Student: How does a nanobody hold on to a site where greasy side chains sit among acids and lysines? This mostly helical surface of a plasmid stabilization protein from Cytophagales mixes all of them.

The target sequence is: MQVYITPRAERNFDSIVDDIKQKWGQKTAKEFIQKVDEIFKLLKNYPLMGQVENNDIRGFQLSRQTRILYRIRDNKIIVLSFFDVRQDPKKKLG

The starting nanobody is: EVQLVESGGGLVQPGGSLTLSCAASGFTFSKYQMAWYRQAPGKKRELVAGIIKAGMTDYMDSVKGRFTISRDNAKNSVYLQMNSLRAEDTAVYYCARAKGILIYGEEEYDSWGQGTLVTVSS

In silico complex, binder last:
């Protein structure tokens, strides 16, 4: 099953990578990118592994800081967003 | 029309160096992840090195420390500096453009160059 990413999710990803790179350096940002790639490969083989959030939307915790939302539609995995607590103004982690 | 044109391949002795270049046109180069793949005779095509639009890089284990991928967004070009070449590096090398944010796996790439042959011969 193929993984597709929405424009919103792509913007979320780019913003998280830039923020990690600025605050914690290139090595940490590379580790994040590698983790996303590993999880997308898992999703291709195990599309139901995410926890059902509502109807057809599933969530998966990539790390302590980062969660993805996706749906399965027409035999496709559609990544809807990345959410990272390091970017949440209500949860300032320093 | 998306075009990727590789150059810089050739015959080189073991331990030698080559620089591969890939000239890109027909798209906004700076917005895309890019990679070098290679294919040896009778083998499947494999990822050699990738570079994301933000400039971070990754390499297959066997080339780490010997090869360097780089990009120049002003020249719409991606490069592969190959040092300490070995016989097992003999292959046709392909420049590729990713269709999205993922860089691992052939299916993540939607545009490919014609390839440039690198031969490492003792």
């Amino acid at each position: 099953m193929q993984v597709y990413i929405t424009p919103r999710a792509e913007r979320n990803f780019d913003s998280i990578v830039d923020d990690i790179k600025q605050k914690w350096g290139q090595k940490t940002a590379k580790e994040f990118i590698q983790k996303v790639d590993e999880i997308f490969k898992l999703l291709k083989n195990y599309p139901l592994m995410g926890q059902v959030e509502n109807n057809d939307i599933r969530g998966f915790q990539l790390s302590r800081q980062t969660r993805i939302l996706y749906r399965i539609r027409d035999n496709k995995i559609i990544v809807l967003s990345f959410f990272d607590v390091r970017q949440d103004p209500k949860k300032k982690l320093g | 029309e998306v075009q990727l044109v590789e150059s810089g391949g050739g015959l080189v002795q073991p331990g030698g160096s080559l620089t591969l270049s890939c000239a890109a046109s027909g798209f906004t180069f700076s917005k895309y992840q890019m990679a070098w793949y290679r294919q040896a005779p009778g083998k499947k095509r494999e990822l050699v090195a990738g570079i994301i639009k933000a400039g971070m890089t990754d390499y297959m284990d066997s080339v780490k420390g010997r090869f360097t991928i780089s990009r120049d967004n002003a020249k719409n070009s991606v490069y592969l500096q190959m040092n300490s070449l070995r016989a097992e590096d003999t292959a046709v090398y392909y420049c590729a453009r990713a269709k999205g944010i993922l860089i691992y796996g052939e299916e993540e790439y939607d545009s490919w160059g014609q390839g440039t042959l690198v031969t490492v011969s003792s």

Tutor: It has to cover the nonpolar groups without stranding charges away from water. The structures and binding effects here are all computed rather than measured, and may be mistaken. Numbering runs sequentially along each chain, with no antibody scheme.

In the starting binder's CDR2 loop, K53 pairs with target E10 and D14, M56 lies along a helix, and D58 meets target K30. In CDR3, I101 and L102 cover nonpolar residues, while E107 and E108 pair with target K44.

Student: What happens with I to H at position 101 and Y to R at position 104 of the binder?

Tutor: That mutant ranks worse than the start. I101 nestles against target I5, E10, F13, F40 and F82, and Y104 rests on target D37. A polar histidine may suit that largely oily patch poorly, but the mutant has no reliable modelled placement, so its contacts are unknown.

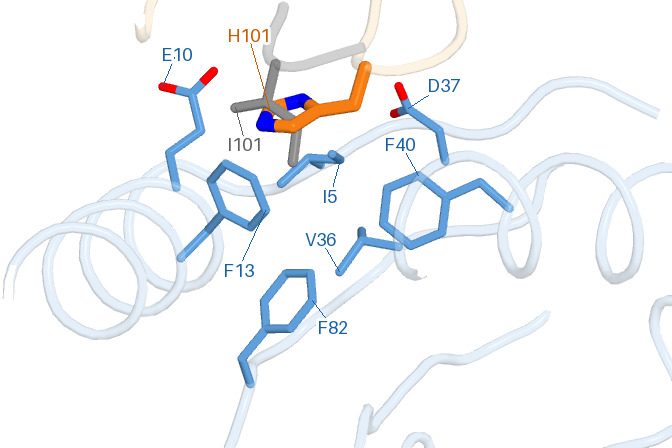
I to H at position 101 near target I5, F13, F40 and F82, with the old side chain gray, the new one orange and target residues blue. In every panel, a dashed line is a polar contact in that particular model; a bond that most other predictions lack is treated as absent in the text.

Student: And Q to N at position 33, K to L at position 53 and I to Y at position 101?

Tutor: This underperforms the start in silico. Binder Q33, in CDR1, has no consistent contact to lose. Leucine cannot replace the salt bridges from K53 to target E10 and D14, and tyrosine brings bulk and a hydroxyl to position 101. Either could matter, though the mutant's position on the target is uncertain.

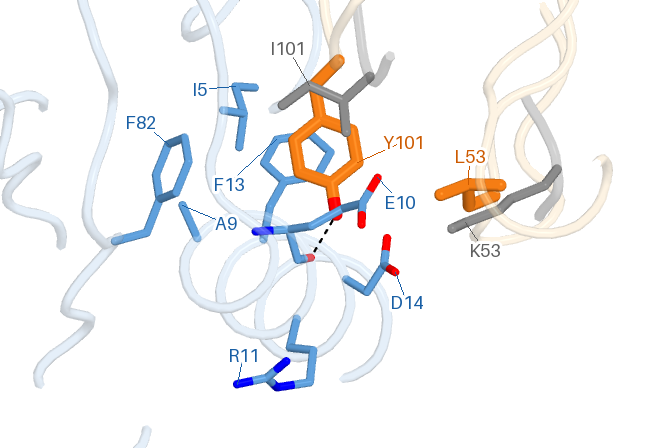
I to Y at position 101 and K to L at position 53, near target E10, F13 and D14.

Student: How about M to I at position 56, D to T at position 58 and G to E at position 105?

Tutor: It is predicted to bind better, and becomes the best design so far. I56 keeps methionine's contacts with target K21, Q26, A29, K30 and I33. T58 only grazes target K30, giving up the salt bridge there and the hydrogen bond to target Q34. In CDR3, where glycine has no regular partner, E105 forms a salt bridge with target K41, although it also nears the like charge of target D37. That bridge may outweigh the losses, but no swap is isolated.

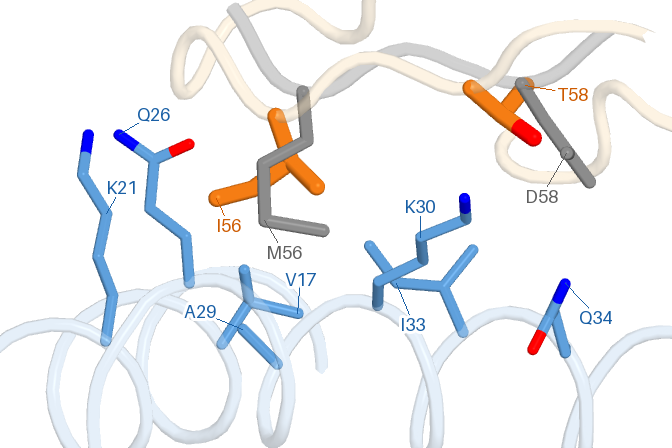
M to I at position 56 and D to T at position 58, near target K30, I33 and Q34.

Student: From there, what about K to M at position 53, I to M at position 56 and I to Y at position 101?

Tutor: Predicted affinity is far lower, and no dependable complex emerges. Methionine at 56 already fits the starting design, so suspicion falls more on losing the charge facing target E10 and D14, or on putting tyrosine by target F13 and F82.

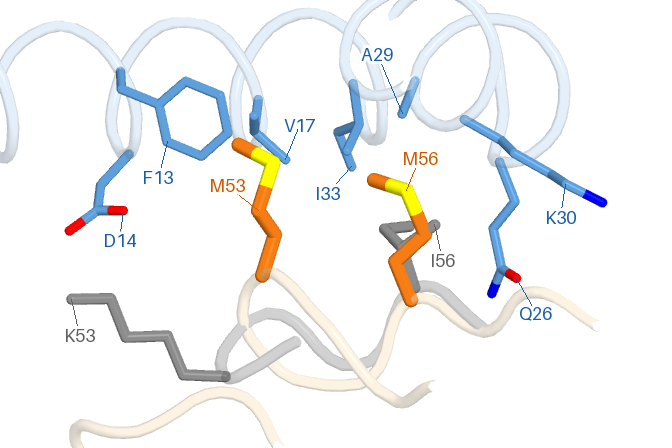
I to M at position 56 and K to M at position 53, laid onto the earlier design's pose near target D14, A29 and I33.

Student: What do A to Y at position 54 and E to D at position 105 do?

Tutor: They make a poorer predicted binder, with unresolved contacts. A54 makes a backbone hydrogen bond to target K21, and a large ring might crowd that spot. Aspartate keeps the charge of E105 but may be too short to reach target K41.

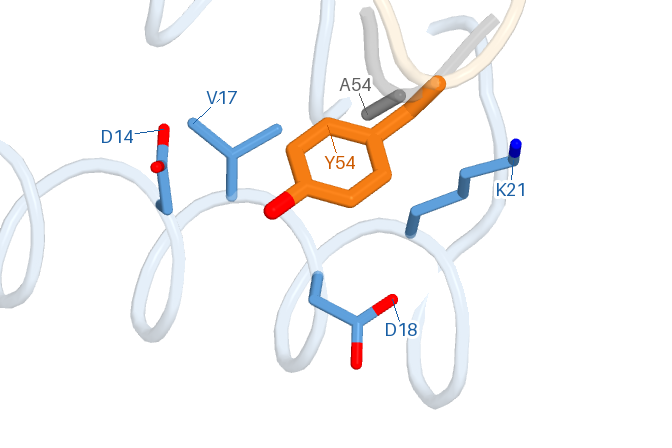
A to Y at position 54, near target D14, V17, D18 and K21.

Student: Suppose we take I to Y at position 101 with L to N at position 102?

Tutor: The mutant ranks far worse. L102 normally lies against target V36, D37 and F40, beside the patch that I101 covers. Both swaps add polar groups that would be costly to bury there, a plausible explanation that lacks a trustworthy structure to support it.

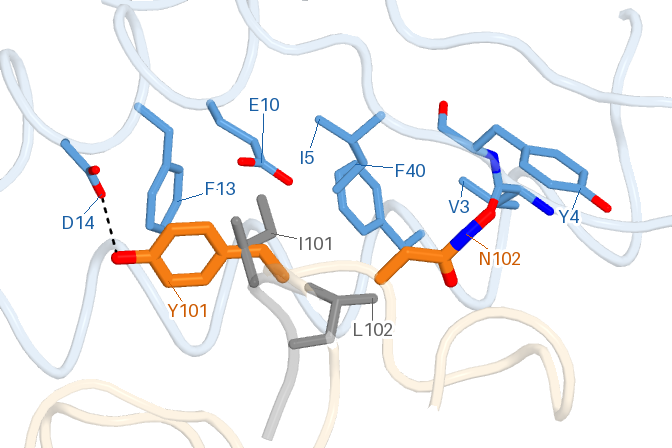
I to Y at position 101 and L to N at position 102, near target I5, F13 and F40.

Student: And A to N at position 54 with I to V at position 56?

Tutor: This outperforms the best design so far in silico, and both swaps carry forward. N54 retains the backbone hydrogen bond to target K21 and adds a hydrogen bond to target D18, a natural partner for an amide. The smaller V56 still meets target A29, K30 and I33, though here it leaves K21 and Q26. The new bond may help, but its effect cannot be separated from valine's.

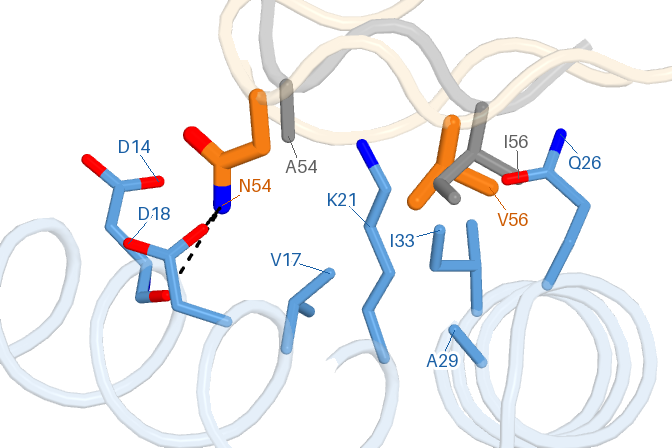
I to V at position 56 and A to N at position 54, near target D18, K21, A29 and I33.

Student: What comes of T to A at position 57 and I to F at position 101?

Tutor: The pair is predicted to bind far worse. Alanine lacks the hydroxyl of T57, a CDR2 residue that hydrogen-bonds to target Q26, and phenylalanine needs more room by target I5, F13 and F82. The mutant cannot be placed reliably, so the cause stays open.

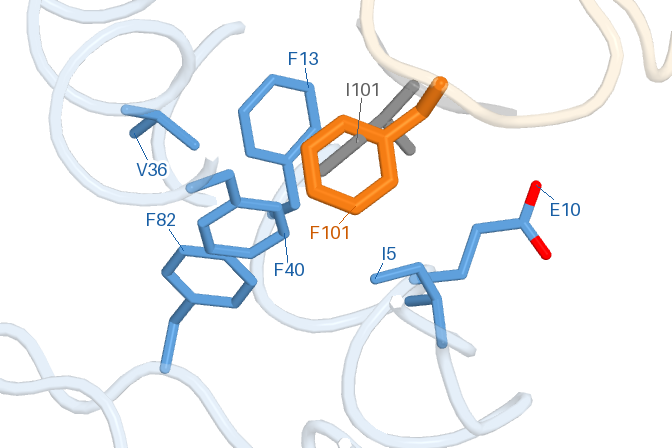
I to F at position 101, near target I5, F13, F40 and F82.

Student: How about V to N at position 56 and T to W at position 58?

Tutor: That is a much poorer predicted binder, again without a settled arrangement. Asparagine would offer a polar amide to nonpolar target A29 and I33, while tryptophan may be too large for the spot where T58 leans on target K30.

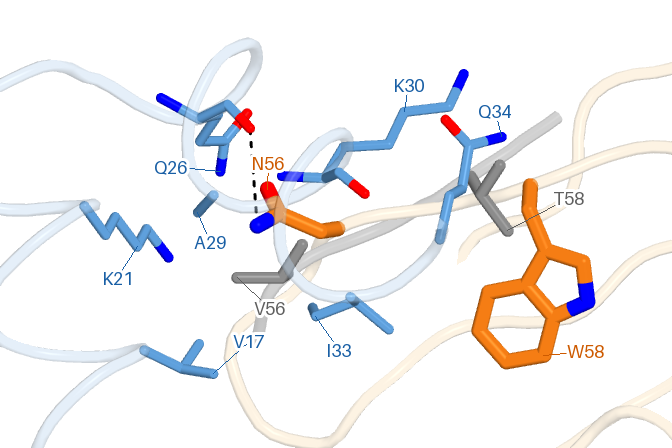
V to N at position 56 and T to W at position 58, near target A29, K30, I33 and Q34.

Student: What about N to G at position 54 and L to G at position 102?

Tutor: Predicted affinity is much lower. G54 keeps the backbone bond to target K21 but loses target D18. G102 leaves target F40 and only brushes target D37. Nearby, binder I103 and Y104 gain backbone hydrogen bonds to that aspartate, while E105 moves away from it and stops resting against target K41. The loop seems to rearrange without making up for the missing side chains.

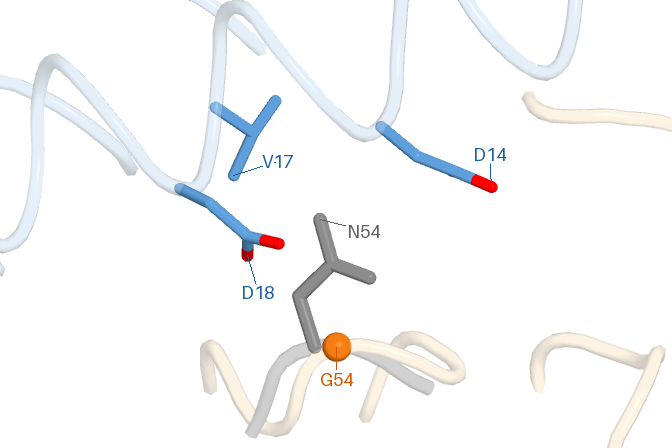
N to G at position 54, near target D14, V17 and D18.

Student: And K to R at position 31 with Y to T at position 104?

Tutor: It ranks worse. Either residue at 31, in CDR1, merely skims target E10. Y104 spreads across target I33, Q34 and D37, whereas T104 keeps only D37, adding a hydrogen bond to it. Elsewhere, N54 gains contact with target V17 and I101 loses target E10. Losing the ring's broad coverage looks like the likelier cost.

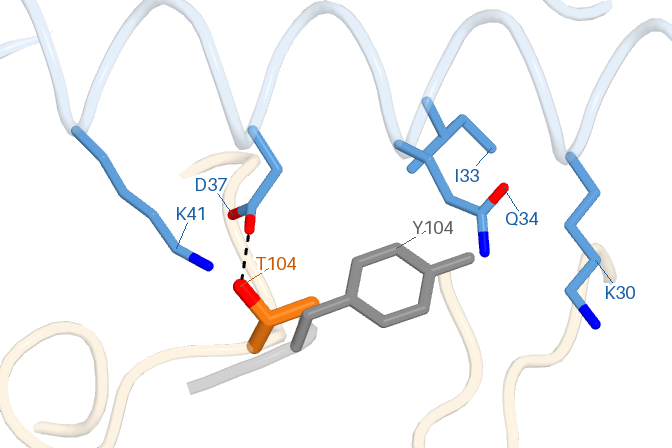
Y to T at position 104, near target I33, Q34 and D37.

Student: What happens with I to V at position 103 and Y to V at position 104?

Tutor: The mutant underperforms by a wide margin in silico. Position 103 trades contact with target I33 for a backbone hydrogen bond to target D37. V104 still touches D37 but misses target I33 and Q34. N54 picks up target V17 and E105 moves off target D37, yet uncovering the greasy I33 probably costs more.

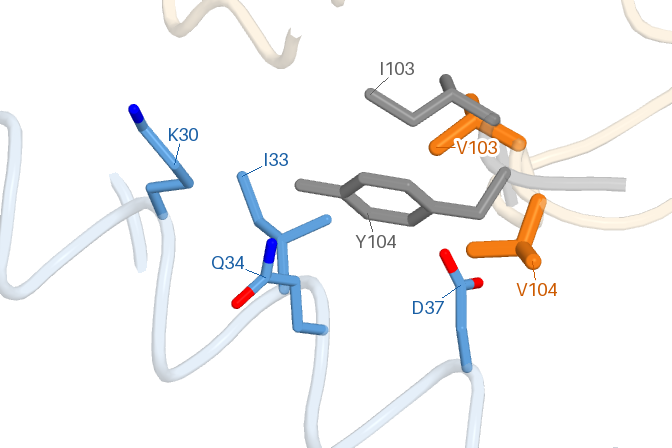
Y to V at position 104 and I to V at position 103, near target I33, Q34 and D37.

Student: Then N to Y at position 54 with I to Y at position 101?

Tutor: It is predicted to bind much worse, and its contacts cannot be read with confidence. The swaps replace both the partner of target D18 and the compact side chain against target F13 and F82. Each tyrosine also appears in earlier losing mutants, but never alone.

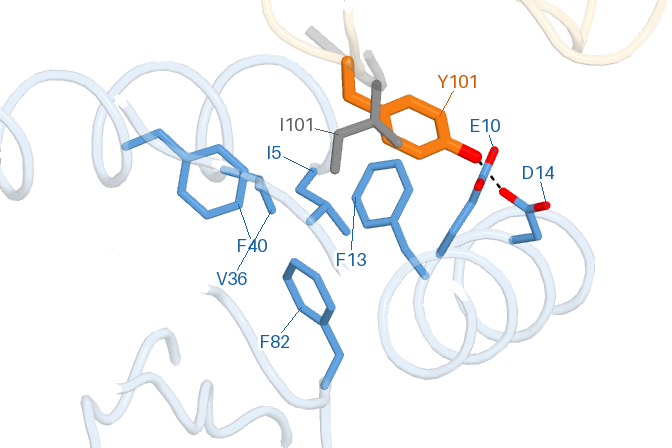
I to Y at position 101, near target I5, F13, F40 and F82.

Student: What do T to M at position 57 and T to D at position 58 do?

Tutor: Predicted affinity is higher, making this the best design so far. M57 gives up the hydrogen bond to target Q26 and only brushes Q26 and K30. D58, the starting residue, rests on target K30 as threonine does, but restores the salt bridge to it and the hydrogen bond to target Q34. Those polar contacts offer the clearest explanation, although methionine may contribute.

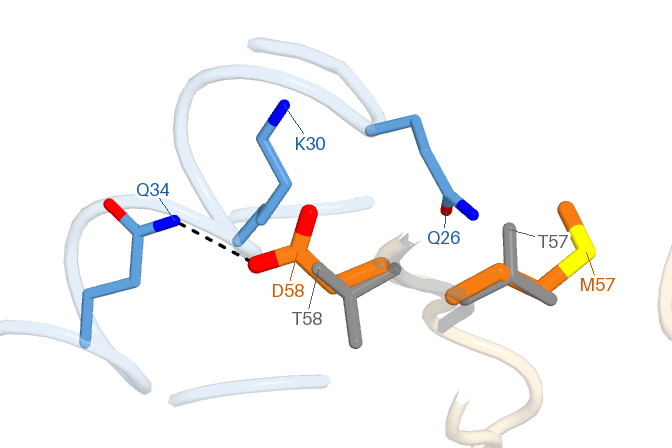
T to D at position 58 and T to M at position 57, near target Q26, K30 and Q34.

Student: How about M to I at position 57 and L to G at position 102?

Tutor: That ranks worse. I57 makes the same faint contacts as methionine, while G102 loses leucine's hold on target V36, D37 and F40. The missing nonpolar side chain is the likely reason, perhaps along with a floppier loop.

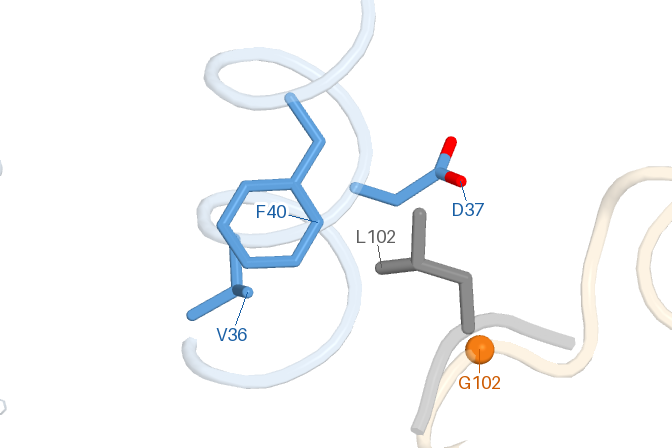
L to G at position 102, near target V36, D37 and F40.

Student: And K to M at position 53 with N to R at position 54?

Tutor: This is a far poorer predicted binder. M53 still touches target D14 but has no salt bridge to it or to target E10. R54 forms salt bridges with target D14 and D18 and keeps the backbone bond to target K21. Meanwhile, L102 loses target V36 and Y104 loses target I33. Apparently a positive charge next door is no substitute for K53, and the swaps may also unsettle CDR3.

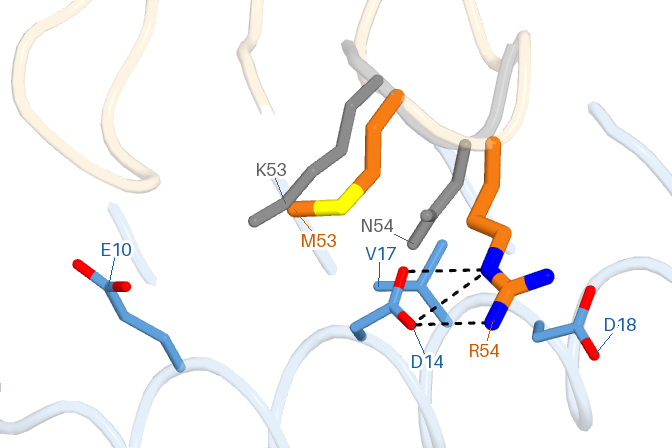
N to R at position 54 and K to M at position 53, near target E10, D14 and D18.

Student: What if K to M at position 53 comes with N to Y at position 54?

Tutor: It ranks far worse, with no convincing placement. The lysine serving target E10 and D14 and the amide serving target D18 are both gone, which probably leaves this acidic stretch poorly matched.

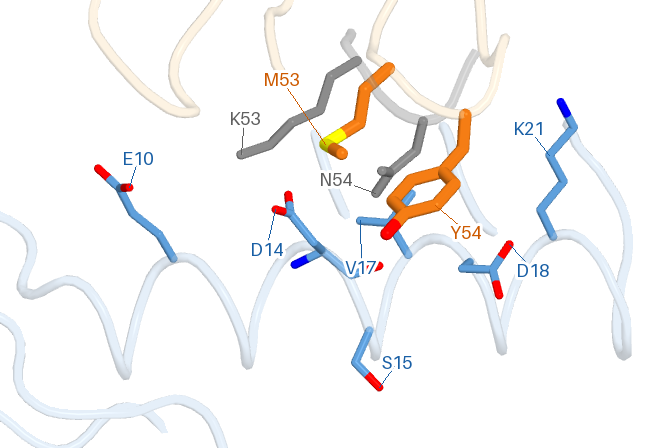
N to Y at position 54 and K to M at position 53, near target E10, D14, D18 and K21.

Student: What about V to I at position 56 and I to F at position 101?

Tutor: Predicted affinity is about the same, so neither swap is kept. Valine and isoleucine both contact target K21, Q26, A29, K30 and I33 here. F101 loses target E10 but adds target V3 and V36, while L102 shifts from target V36 and D37 to V3. The patch can apparently accommodate a plain aromatic ring, so the earlier loss with F101 may reflect its companion A57 or the different background.

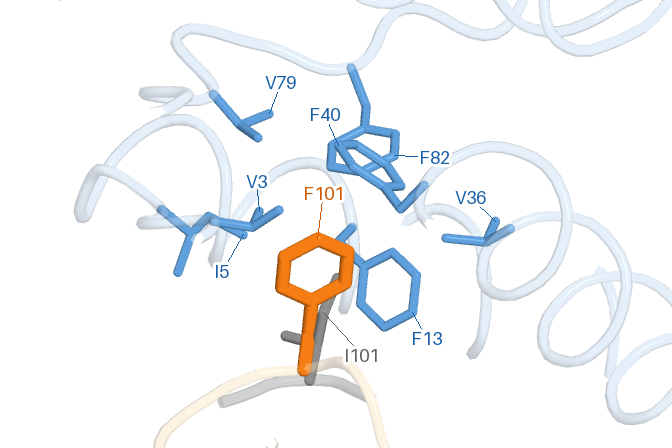
I to F at position 101, near target V3, F13, V36, F40 and F82.

Student: And N to A at position 54 with E to R at position 105?

Tutor: It ranks about level, and the best design so far stays. A54 loses the bond to target D18 but keeps the backbone bond to target K21. R105 gives up target K41, pairs with target D37 and approaches the like charge of target K44. Either charge at 105 thus meets both attraction and repulsion, though the two swaps could also offset each other.

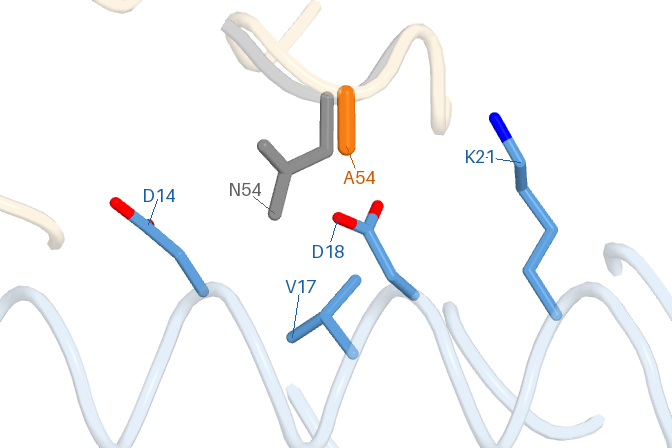
N to A at position 54, near target D14, V17, D18 and K21.

Student: Which design ranks best overall?

Tutor: The one carrying A to N at position 54, M to V at position 56, T to M at position 57 and G to E at position 105, with D58 back in place. It ranks far better than the start, and its predicted interface is moderately confident.

Its sequence is: EVQLVESGGGLVQPGGSLTLSCAASGFTFSKYQMAWYRQAPGKKRELVAGIIKNGVMDYMDSVKGRFTISRDNAKNSVYLQMNSLRAEDTAVYYCARAKGILIYEEEEYDSWGQGTLVTVSS

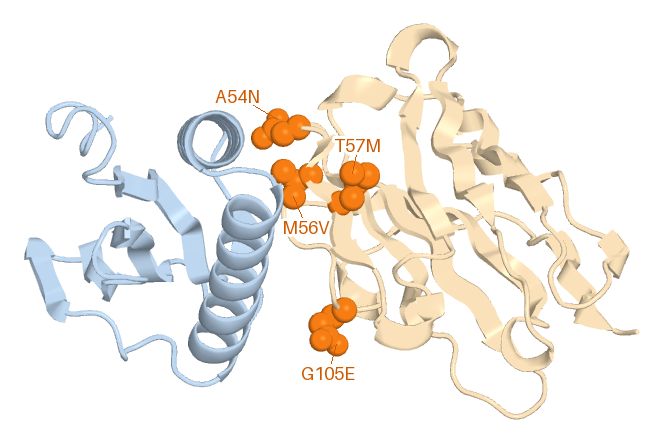
The whole final complex, with the target pale blue, the binder pale orange and side chains that differ from the start as orange spheres.

Student: So what does this target want from a binder?

Tutor: Every mutant combines swaps, so the lessons are inferences. In CDR3, the predictions favor nonpolar cover: isoleucine, or in some settings phenylalanine, at 101 against target I5, F13, F40 and F82, leucine at 102 by target V36 and F40, and a broad ring at 104 over target I33. Position 105 seems to accept either charge, while E107 and E108, never varied, pair with target K44.

In CDR2, they favor lysine at 53 for target E10 and D14, asparagine or alanine at 54, valine or isoleucine at 56 for target A29 and I33, and aspartate at 58 for target K30 and Q34. They argue against a neutral residue at 53, bulk at 54 or 58, polar groups at 56, 101 or 102, and trimming the side chains at 102 or 104.